The target is a (2Fe-2S) ferredoxin domain-containing protein from an unclassified member of the Acidobacteriota, and its sequence may represent just one domain. The site spans a stretch near its N-terminus, several strands, adjoining loops and part of a helix.

Target sequence: MPRVFRKQVLVCTSEGEGKCASKGSLEVFQKFRDEVKARNLADIIVTKLGCTGQHPTGPTVVIHPDGLWYQRVTPDVVVEIIEQHLVGGKPVERLINPEMKVTG

Starting design, a 92-residue minibinder: DLRRIERLERRADRLLERFFGPSARSKRERRRIINQLRRIFRELNRAMNRVRRKAGMPVMNIIYDEDDDDEEFADHFFALVQNARRLRAAAQ

A model of the two together, with the target as the first chain:
């Protein structure tokens, strides 16, 4: 059976000086994966995302299908995003990047 | 580009159905399907980003993690196909 995911968490892991990887996004990616697995959230997939051009506000996390772009995401806010937004349906407003439009 | 995305989606859907269906029982056959999906993954990503650039949307380069097993890769492919359908609907 084809799998249909309710949410996709796209974590920017671009490497290089000043890019998301140098700001700890790989740890963010791993934290998301670990916490989603620990909660048995089989309808959520965590995916690596390449360069987005939003490096100054990194680590960047994009949520599909919402089209929300989170900025300055660190490992310490991962659980908050999962529980409040991905499970609870309420975006974490303080982390939303105001300069990014909702995209598909 | 939209017709190319649609064709790639259909090819991917058939391969994914085979991968999770009864015909893909051996490791060799599953590997063969994954290799074809890897090629389609690249082509689909590029075609989708061409559409995004023309529409003034941010480029989204989805990365397959080489450490994922074949079934995890297939799951990321399901997500890519979902996104492709969403993008085509928005572009029409």
């Amino acid at each position: 059976m084809p799998r249909v995911f309710r949410k996709q968490v796209l974590v920017c892991t671009s490497e290089g000086e000043g890019k998301c990887a140098s700001k700890g996004s790989l740890e963010v990616f791993q934290k998301f994966r670990d916490e989603v697995k620990a909660r048995n959230l089989a309808d959520i997939i965590v995916t690596k995302l390449g360069c987005t051009g939003q490096h100054p506000t990194g680590p960047t996390v994009v949520i599909h299908p919402d089209g929300l772009w989170y900025q300055r995401v660190t490992p310490d806010v991962v659980v908050e995003i999962i529980e409040q937004h991905l499970v609870g349906g309420k975006p974490v407003e303080r982390l939303i990047n105001p300069e990014m439009k909702v995209t598909g | 580009d939209l017709r190319r995305i649609e064709r790639l989606e259909r090819r991917a859907d058939r391969l994914l159905e085979r991968f999770f269906g009864p015909s893909a029982r051996s490791k060799r056959e599953r590997r063969r399907i994954i290799n074809q999906l890897r090629r389609i993954f690249r082509e689909l990503n590029r075609a989708m980003n061409r559409v995004r650039r023309k529409a003034g949307m941010p480029v989204m380069n989805i990365i397959y993690d080489e450490d994922d097993d074949d079934e995890e890769f297939a799951d990321h492919f399901f997500a890519l196909v979902q996104n492709a359908r969403r993008l085509r609907a928005a572009a029409q």

The binder begins with a long loop and its third helix against the target. The loop runs beside the target's Lys48 to Gly50 and reaches Trp69, while the helix covers target residues from Pro2 to Gln8, along with Ile45, Thr47 and Pro65. All structures and binding outcomes here come from computation, and none has been measured. Every change is to the binder, and each variant is compared with the parent, meaning the best design so far.

Q: What do Phe78Ala and Asn83Gln, both in the third helix, do together?

A: The predicted effect is neutral, and the parent stays. Ala78 only grazes the target's Pro2 and Arg3, where the phenylalanine rested, while Gln83 hydrogen-bonds to the target's His64 instead of Gln8. Binder residues Leu16 and Ala79 pick up contacts with the target's Pro2 and Phe5, so gains may offset losses.

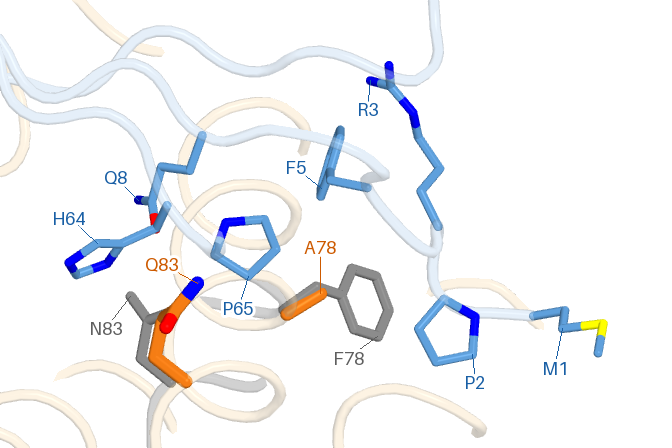
Phe78Ala and Asn83Gln near the target's Pro2, Arg3, Gln8 and His64, with old side chains in gray, new ones in orange and target residues in blue. Dashes in these pictures mark polar contacts in a single prediction; the discussion ignores those that don't recur across predictions.

Q: How does the same helix respond to His76Asp with Gln82Leu?

A: This variant underperforms in silico. His76 lies against the target's Ile45 and Thr47 and hydrogen-bonds to the latter, whereas the shorter aspartate hardly reaches Ile45. Leu82 touches the target's Phe5 but has no amide to keep the glutamine's hydrogen bond to that residue's backbone. Either loss could be responsible.

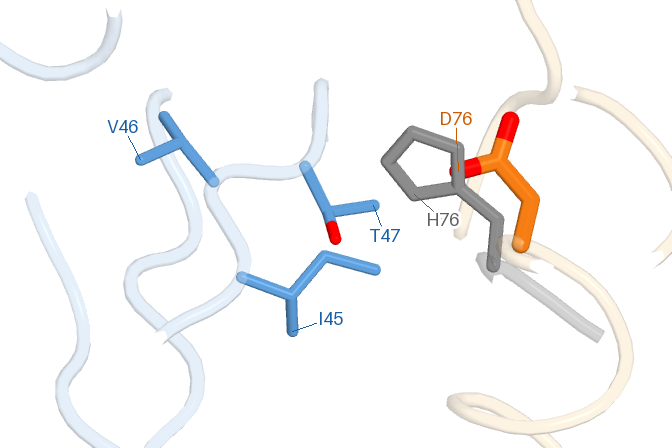
His76Asp beside the target's Ile45, Val46 and Thr47.

Q: What follows from Glu17Phe in the first helix?

A: It is predicted to be tolerated, with no gain over the parent. Neither side chain makes lasting contact with the target, so the added ring has no partner there.

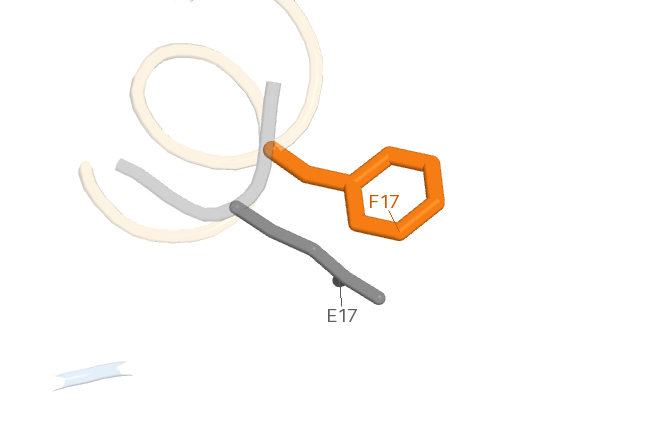
Glu17Phe, with no target residue close enough to draw.

Q: And Arg52Phe in the second helix?

A: It is predicted to be severely damaging, and the binder can no longer be placed on the target with confidence. Arg52 only brushes the target's Gly104, so the contacts do not explain this. The arginine may instead support the binder's own shape.

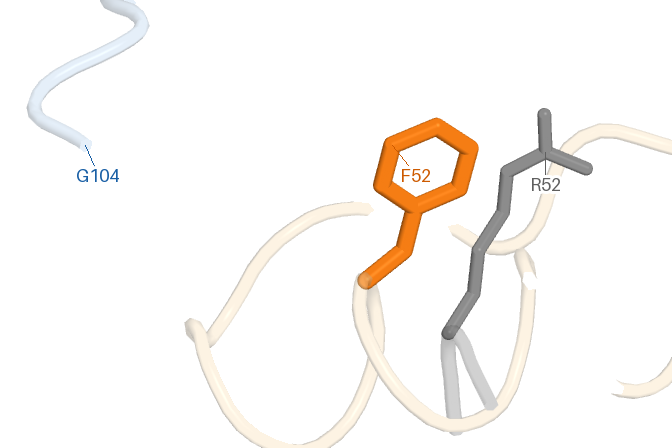
Arg52Phe near the target's Gly104.

Q: What happens with Asp75His and Phe78Leu in the third helix?

A: Predicted binding is about the same, and the parent remains. His75 still lies against the target's Arg3 and Phe5, though the salt bridge to Arg3 is gone. Leu78 keeps contact with the target's Pro2 but not Arg3. Neither the charge nor the phenyl ring appears essential.

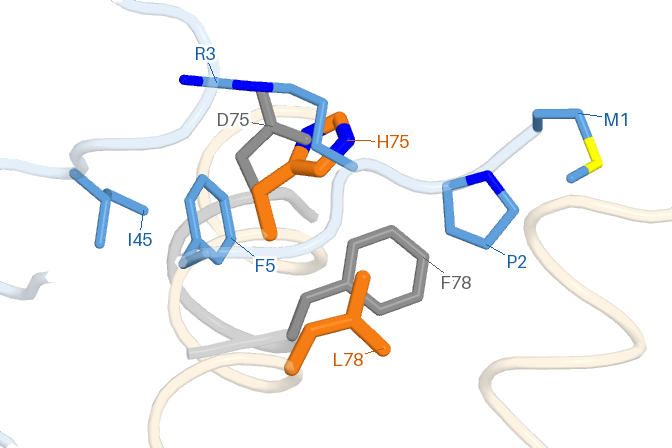
Asp75His and Phe78Leu beside the target's Pro2, Arg3 and Phe5.

Q: How does Met60Leu, in the long loop, compare?

A: It is predicted to bind more tightly and becomes the parent. Leucine keeps the methionine's contacts with the target's Leu49 and Trp69 while giving up Val62. Elsewhere, the binder's Ile62 meets the target's Leu10, and Ala79 meets Phe5. A branched, less flexible side chain may seat the loop better on this hydrophobic patch.

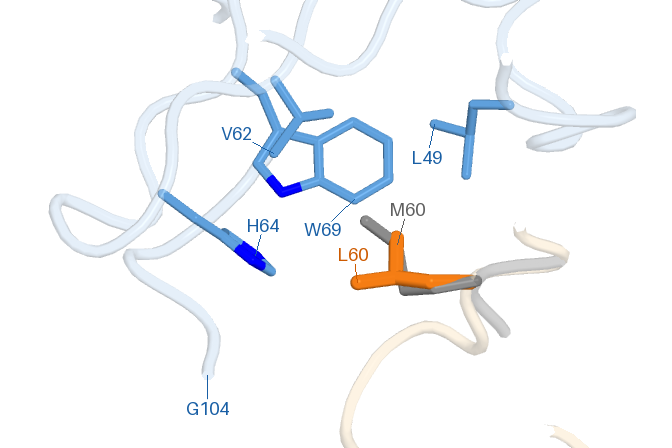
Met60Leu among the target's Leu49, Val62 and Trp69.

Q: What comes of pairing Phe77Met with Asn83Met in the third helix?

A: The pair outperforms in silico, and both changes are carried forward. Position 77 has no sustained target contact before or after. Asn83, which in this parent hydrogen-bonds to the target's Gln8 and His64, gives way to a methionine resting against His64. Nonpolar contact may suit this spot, although the change at 77 could also contribute through the binder's fold.

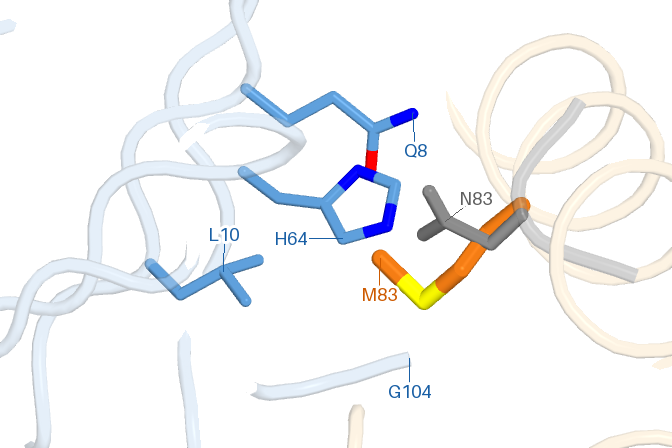
Asn83Met near the target's Gln8, Leu10 and His64.

Q: What about Arg52Glu in the second helix, Asn61Lys in the loop and Ala79Glu in the third helix?

A: The predicted effect is strongly negative. Position 52 stays clear of the target, and Lys61 keeps the backbone hydrogen bond to the target's Gly50. Glu79 still touches the target's Phe5 and Ile45, putting a charge on a hydrophobic surface, but loses the alanine's backbone hydrogen bond to Gln8. The parent's salt bridges from Asp65 to the target's Lys48 and from Glu72 to the target's Arg33 also disappear. No single change can be blamed.

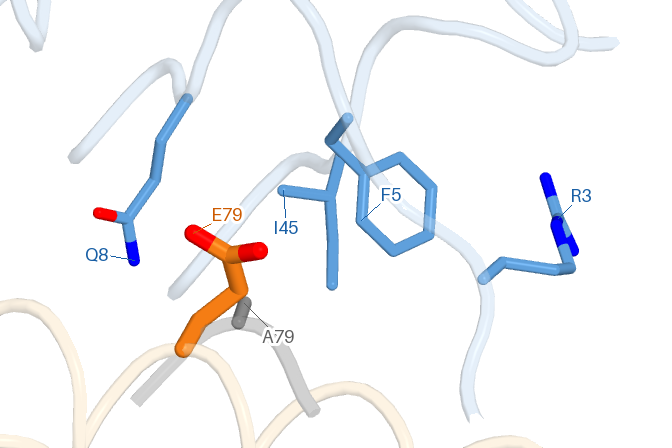
Ala79Glu beside the target's Phe5, Gln8 and Ile45.

Q: How does the loop take Asn61Ser alone?

A: The change is predicted to be tolerated, and the parent is unchanged. Like asparagine and lysine, serine holds the hydrogen bond to the target's Gly50. That bond joins two backbones, which probably leaves the side chain some freedom.

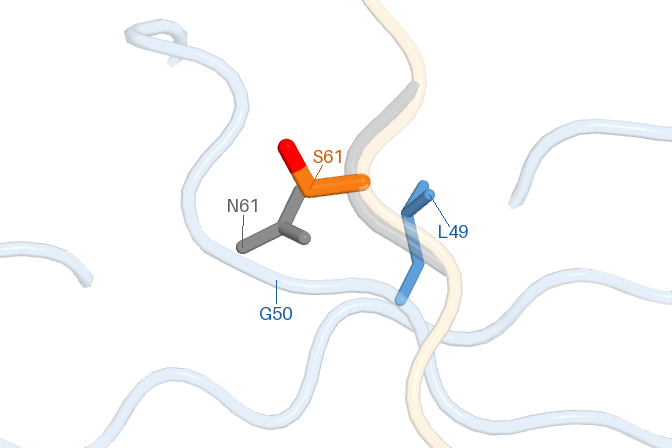
Asn61Ser next to the target's Leu49 and Gly50.

Q: What results from the loop changes Leu60Gly and Asp65Gly, plus Gln82Asp in the third helix?

A: The variant underperforms badly in silico, with no reliable binding arrangement. The glycines remove the side chains that meet the target's Leu49, Trp69 and Lys48, and probably loosen the loop. Aspartate is shorter than Gln82 and cannot donate its hydrogen bond to the backbone of the target's Phe5. Their separate costs are unknown.

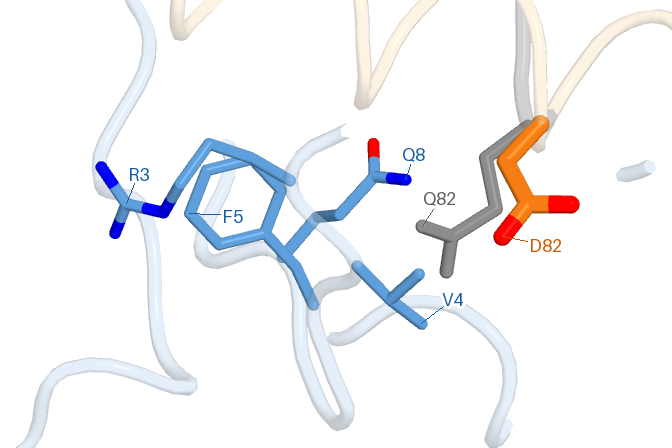
Gln82Asp near the target's Val4 and Phe5, with the variant laid onto the parent's pose.

Q: What do Asp65Glu in the loop and Asp75Asn in the third helix do?

A: The predicted effect is neutral, so neither is kept. Glu65 preserves the negative charge and the salt bridge to the target's Lys48. Asn75 trades the salt bridge with the target's Arg3 for a hydrogen bond and stays against Phe5, again suggesting that position 75 can do without a charge.

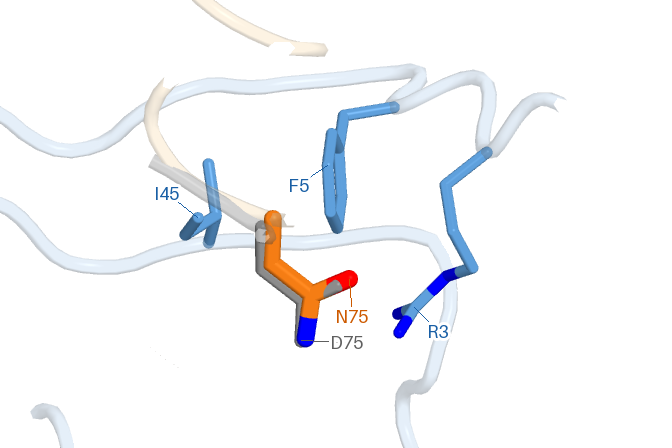
Asp75Asn beside the target's Arg3 and Phe5.

Q: How do Leu60Phe and Ile63Trp in the loop fare with Arg86Tyr in the third helix?

A: Together they are predicted to bind more weakly. Phe60 adds the target's Leu10 to its contacts, and Tyr86 adds His64 alongside Pro65. Trp63 keeps the backbone hydrogen bond to the target's Lys48 but no longer nestles against that residue, and the binder's Glu72 loses its salt bridge to Arg33. The extra bulk may shift the binder enough to outweigh the new contacts.

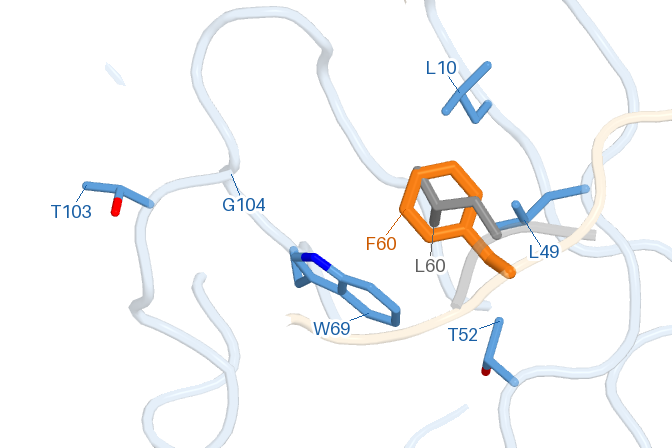
Leu60Phe among the target's Leu10, Leu49 and Trp69.

Q: What is the effect of Leu60Arg in the loop, with Glu72Gly and Asp75Glu in the third helix?

A: It is predicted to be highly damaging, leaving the binder's placement uncertain. Arginine would bring a charge to the target's hydrophobic Leu49 and Trp69, while glycine removes the salt bridge to Arg33 and tends to weaken helices. Asp75Glu keeps the charge that faces the target's Arg3 and seems the mildest change, though none is isolated.

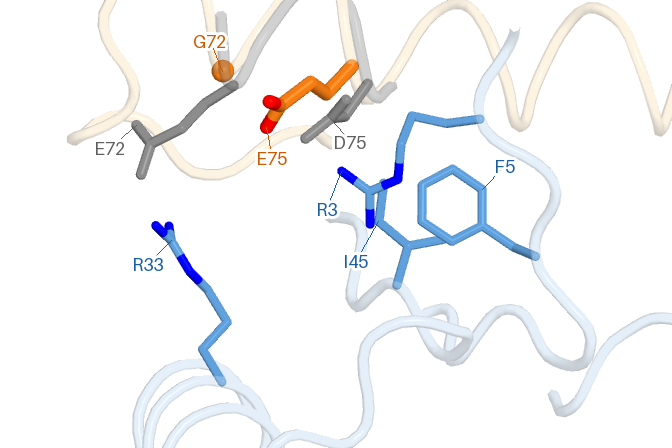
Asp75Glu and Glu72Gly near the target's Arg3, Phe5 and Arg33, with the variant laid onto the parent's pose.

Q: What if Arg52Asn in the second helix joins Asp65His in the loop and Glu72Tyr in the third helix?

A: This variant is predicted to bind far more weakly. His65 offers the target's Lys48 a hydrogen bond in place of a salt bridge, and Tyr72 lets go of the target's Arg33. Asn52, like the arginine, holds no lasting target contact. Losing the acids is a plausible cause, but so is losing Arg52, whose replacement alone was costly earlier.

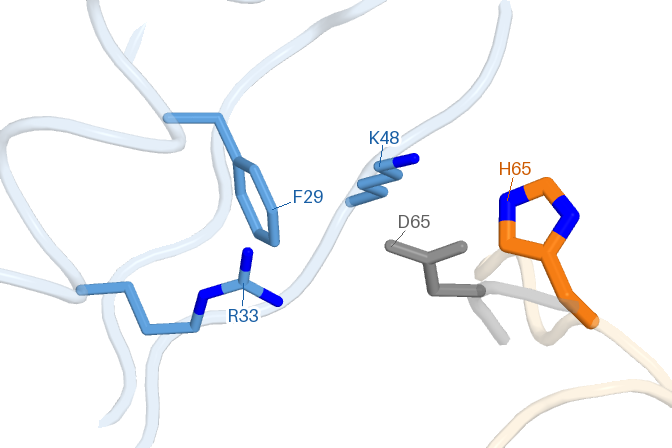
Asp65His near the target's Phe29, Arg33 and Lys48.

Q: What does Gln82His do by itself in the third helix?

A: Its predicted effect is negative. Gln82 lies along the target's Val4 and Phe5 and hydrogen-bonds to the Phe5 backbone. Histidine gives this up for a glancing contact with the target's His64. Glutamine's reach and flexible amide probably fit this backbone in a way the ring cannot.

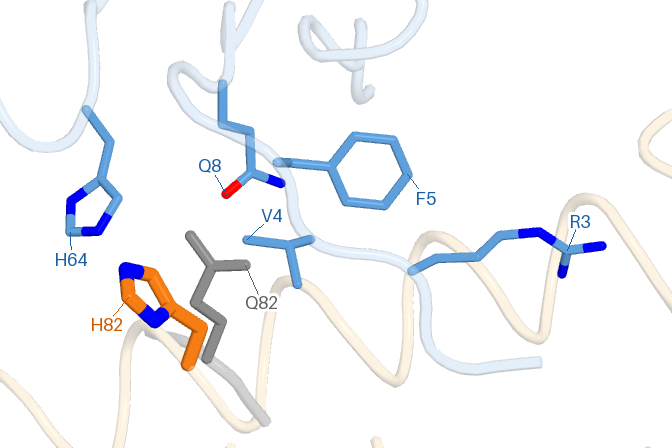
Gln82His near the target's Val4, Phe5 and His64.

Q: Where does Glu29Thr, in the second helix, leave the design?

A: It performs on a par with the parent in silico and is not adopted. Both side chains sit away from the target, so the interface has little reason to respond.

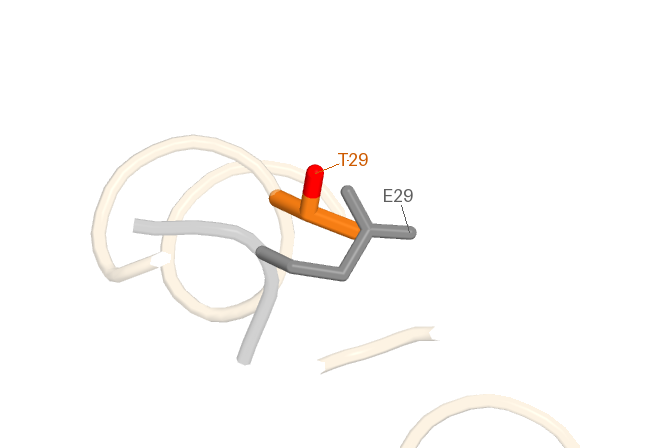
Glu29Thr, with no target residue near enough to show.

Q: What happens when Ile62Val and Asp69Pro in the loop accompany Arg86His in the third helix?

A: The combination is predicted to be advantageous and becomes the parent. Val62 skims the target's Thr47 to Leu49, as isoleucine does, and also Leu10. Position 69 stays off the target, though proline may stiffen the loop. His86 touches the target's His64 as well as Pro65. Tyr86 did so too in an underperforming variant, so that contact alone need not explain the gain.

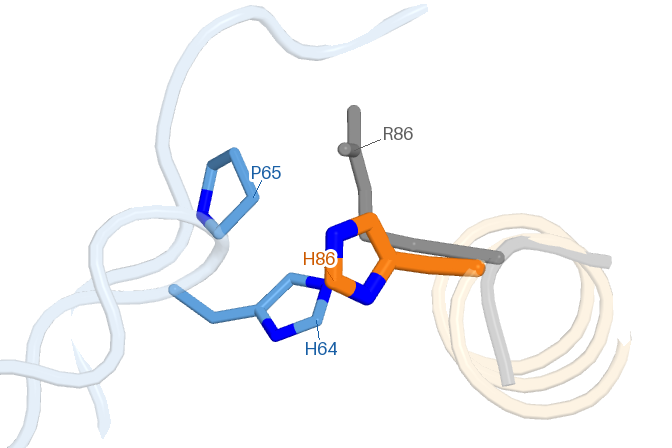
Arg86His beside the target's His64 and Pro65.

Q: How do Pro58Gly in the loop and Gln82Arg in the third helix compare?

A: They underperform in silico, and the parent stands. Proline's ring rests against the target's Trp69 and Met100, which glycine scarcely reaches. Arg82 only brushes the target's Val4 and Phe5, losing the hydrogen bond to the Phe5 backbone, and the binder's Ala79 loses its bond to Gln8. Either change may contribute.

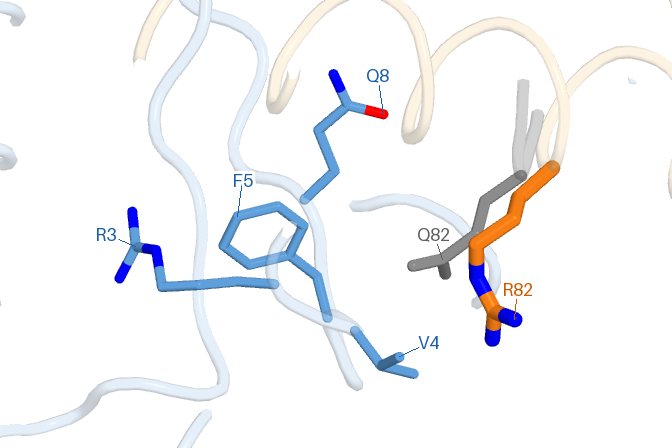
Gln82Arg near the target's Val4, Phe5 and Gln8.

The best design overall carries Met60Leu, Ile62Val, Asp69Pro, Phe77Met, Asn83Met and Arg86His. It far outperforms the starting design in silico, and its interface is predicted with confidence.

Final design: DLRRIERLERRADRLLERFFGPSARSKRERRRIINQLRRIFRELNRAMNRVRRKAGMPVLNVIYDEDDPDEEFADHMFALVQMARHLRAAAQ

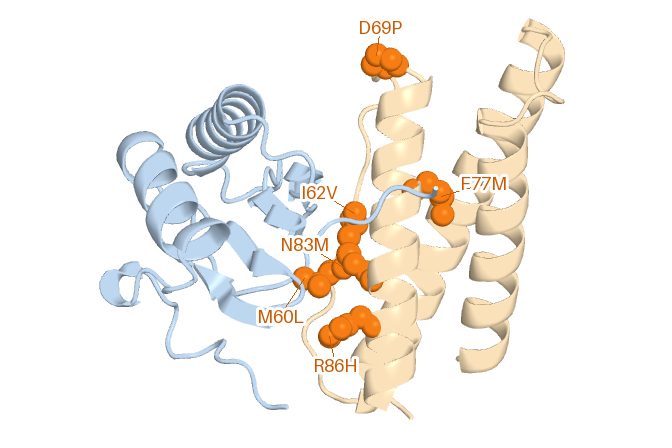
The whole final complex, with the target in pale blue, the binder in pale orange and side chains that differ from the start as orange spheres.

Along the binder's loop, the predictions favor a medium-sized hydrophobic side chain at 60, with leucine the best tried, against the target's Leu49 and Trp69. Pro58 extends this contact to the target's Met100. Binder positions 61 and 63 pair through their backbones with the target's Gly50 and Lys48, and 61 accepts serine as well as asparagine. Acidic side chains at 65 and 72 complement the target's Lys48 and Arg33.

On the third helix, the predictions favor glutamine at 82 to bond with the backbone of the target's Phe5, since every variant replacing it does worse. The best design also keeps His76 against the target's Ile45 and Thr47 and a small Ala79 between Phe5 and Ile45. It sets Met83 against the target's Leu10 and His64, and His86 against His64 and Pro65. Binder positions 75 and 78 are more forgiving.

The predictions argue against replacing the binder's Arg52, despite its minimal target contact. Mostly from combined changes, they also disfavor glycine at the loop's contact positions, charge at 60 or 79, large aromatics at 60 and 63 together, and loss of the acids facing the target's Lys48 and Arg33.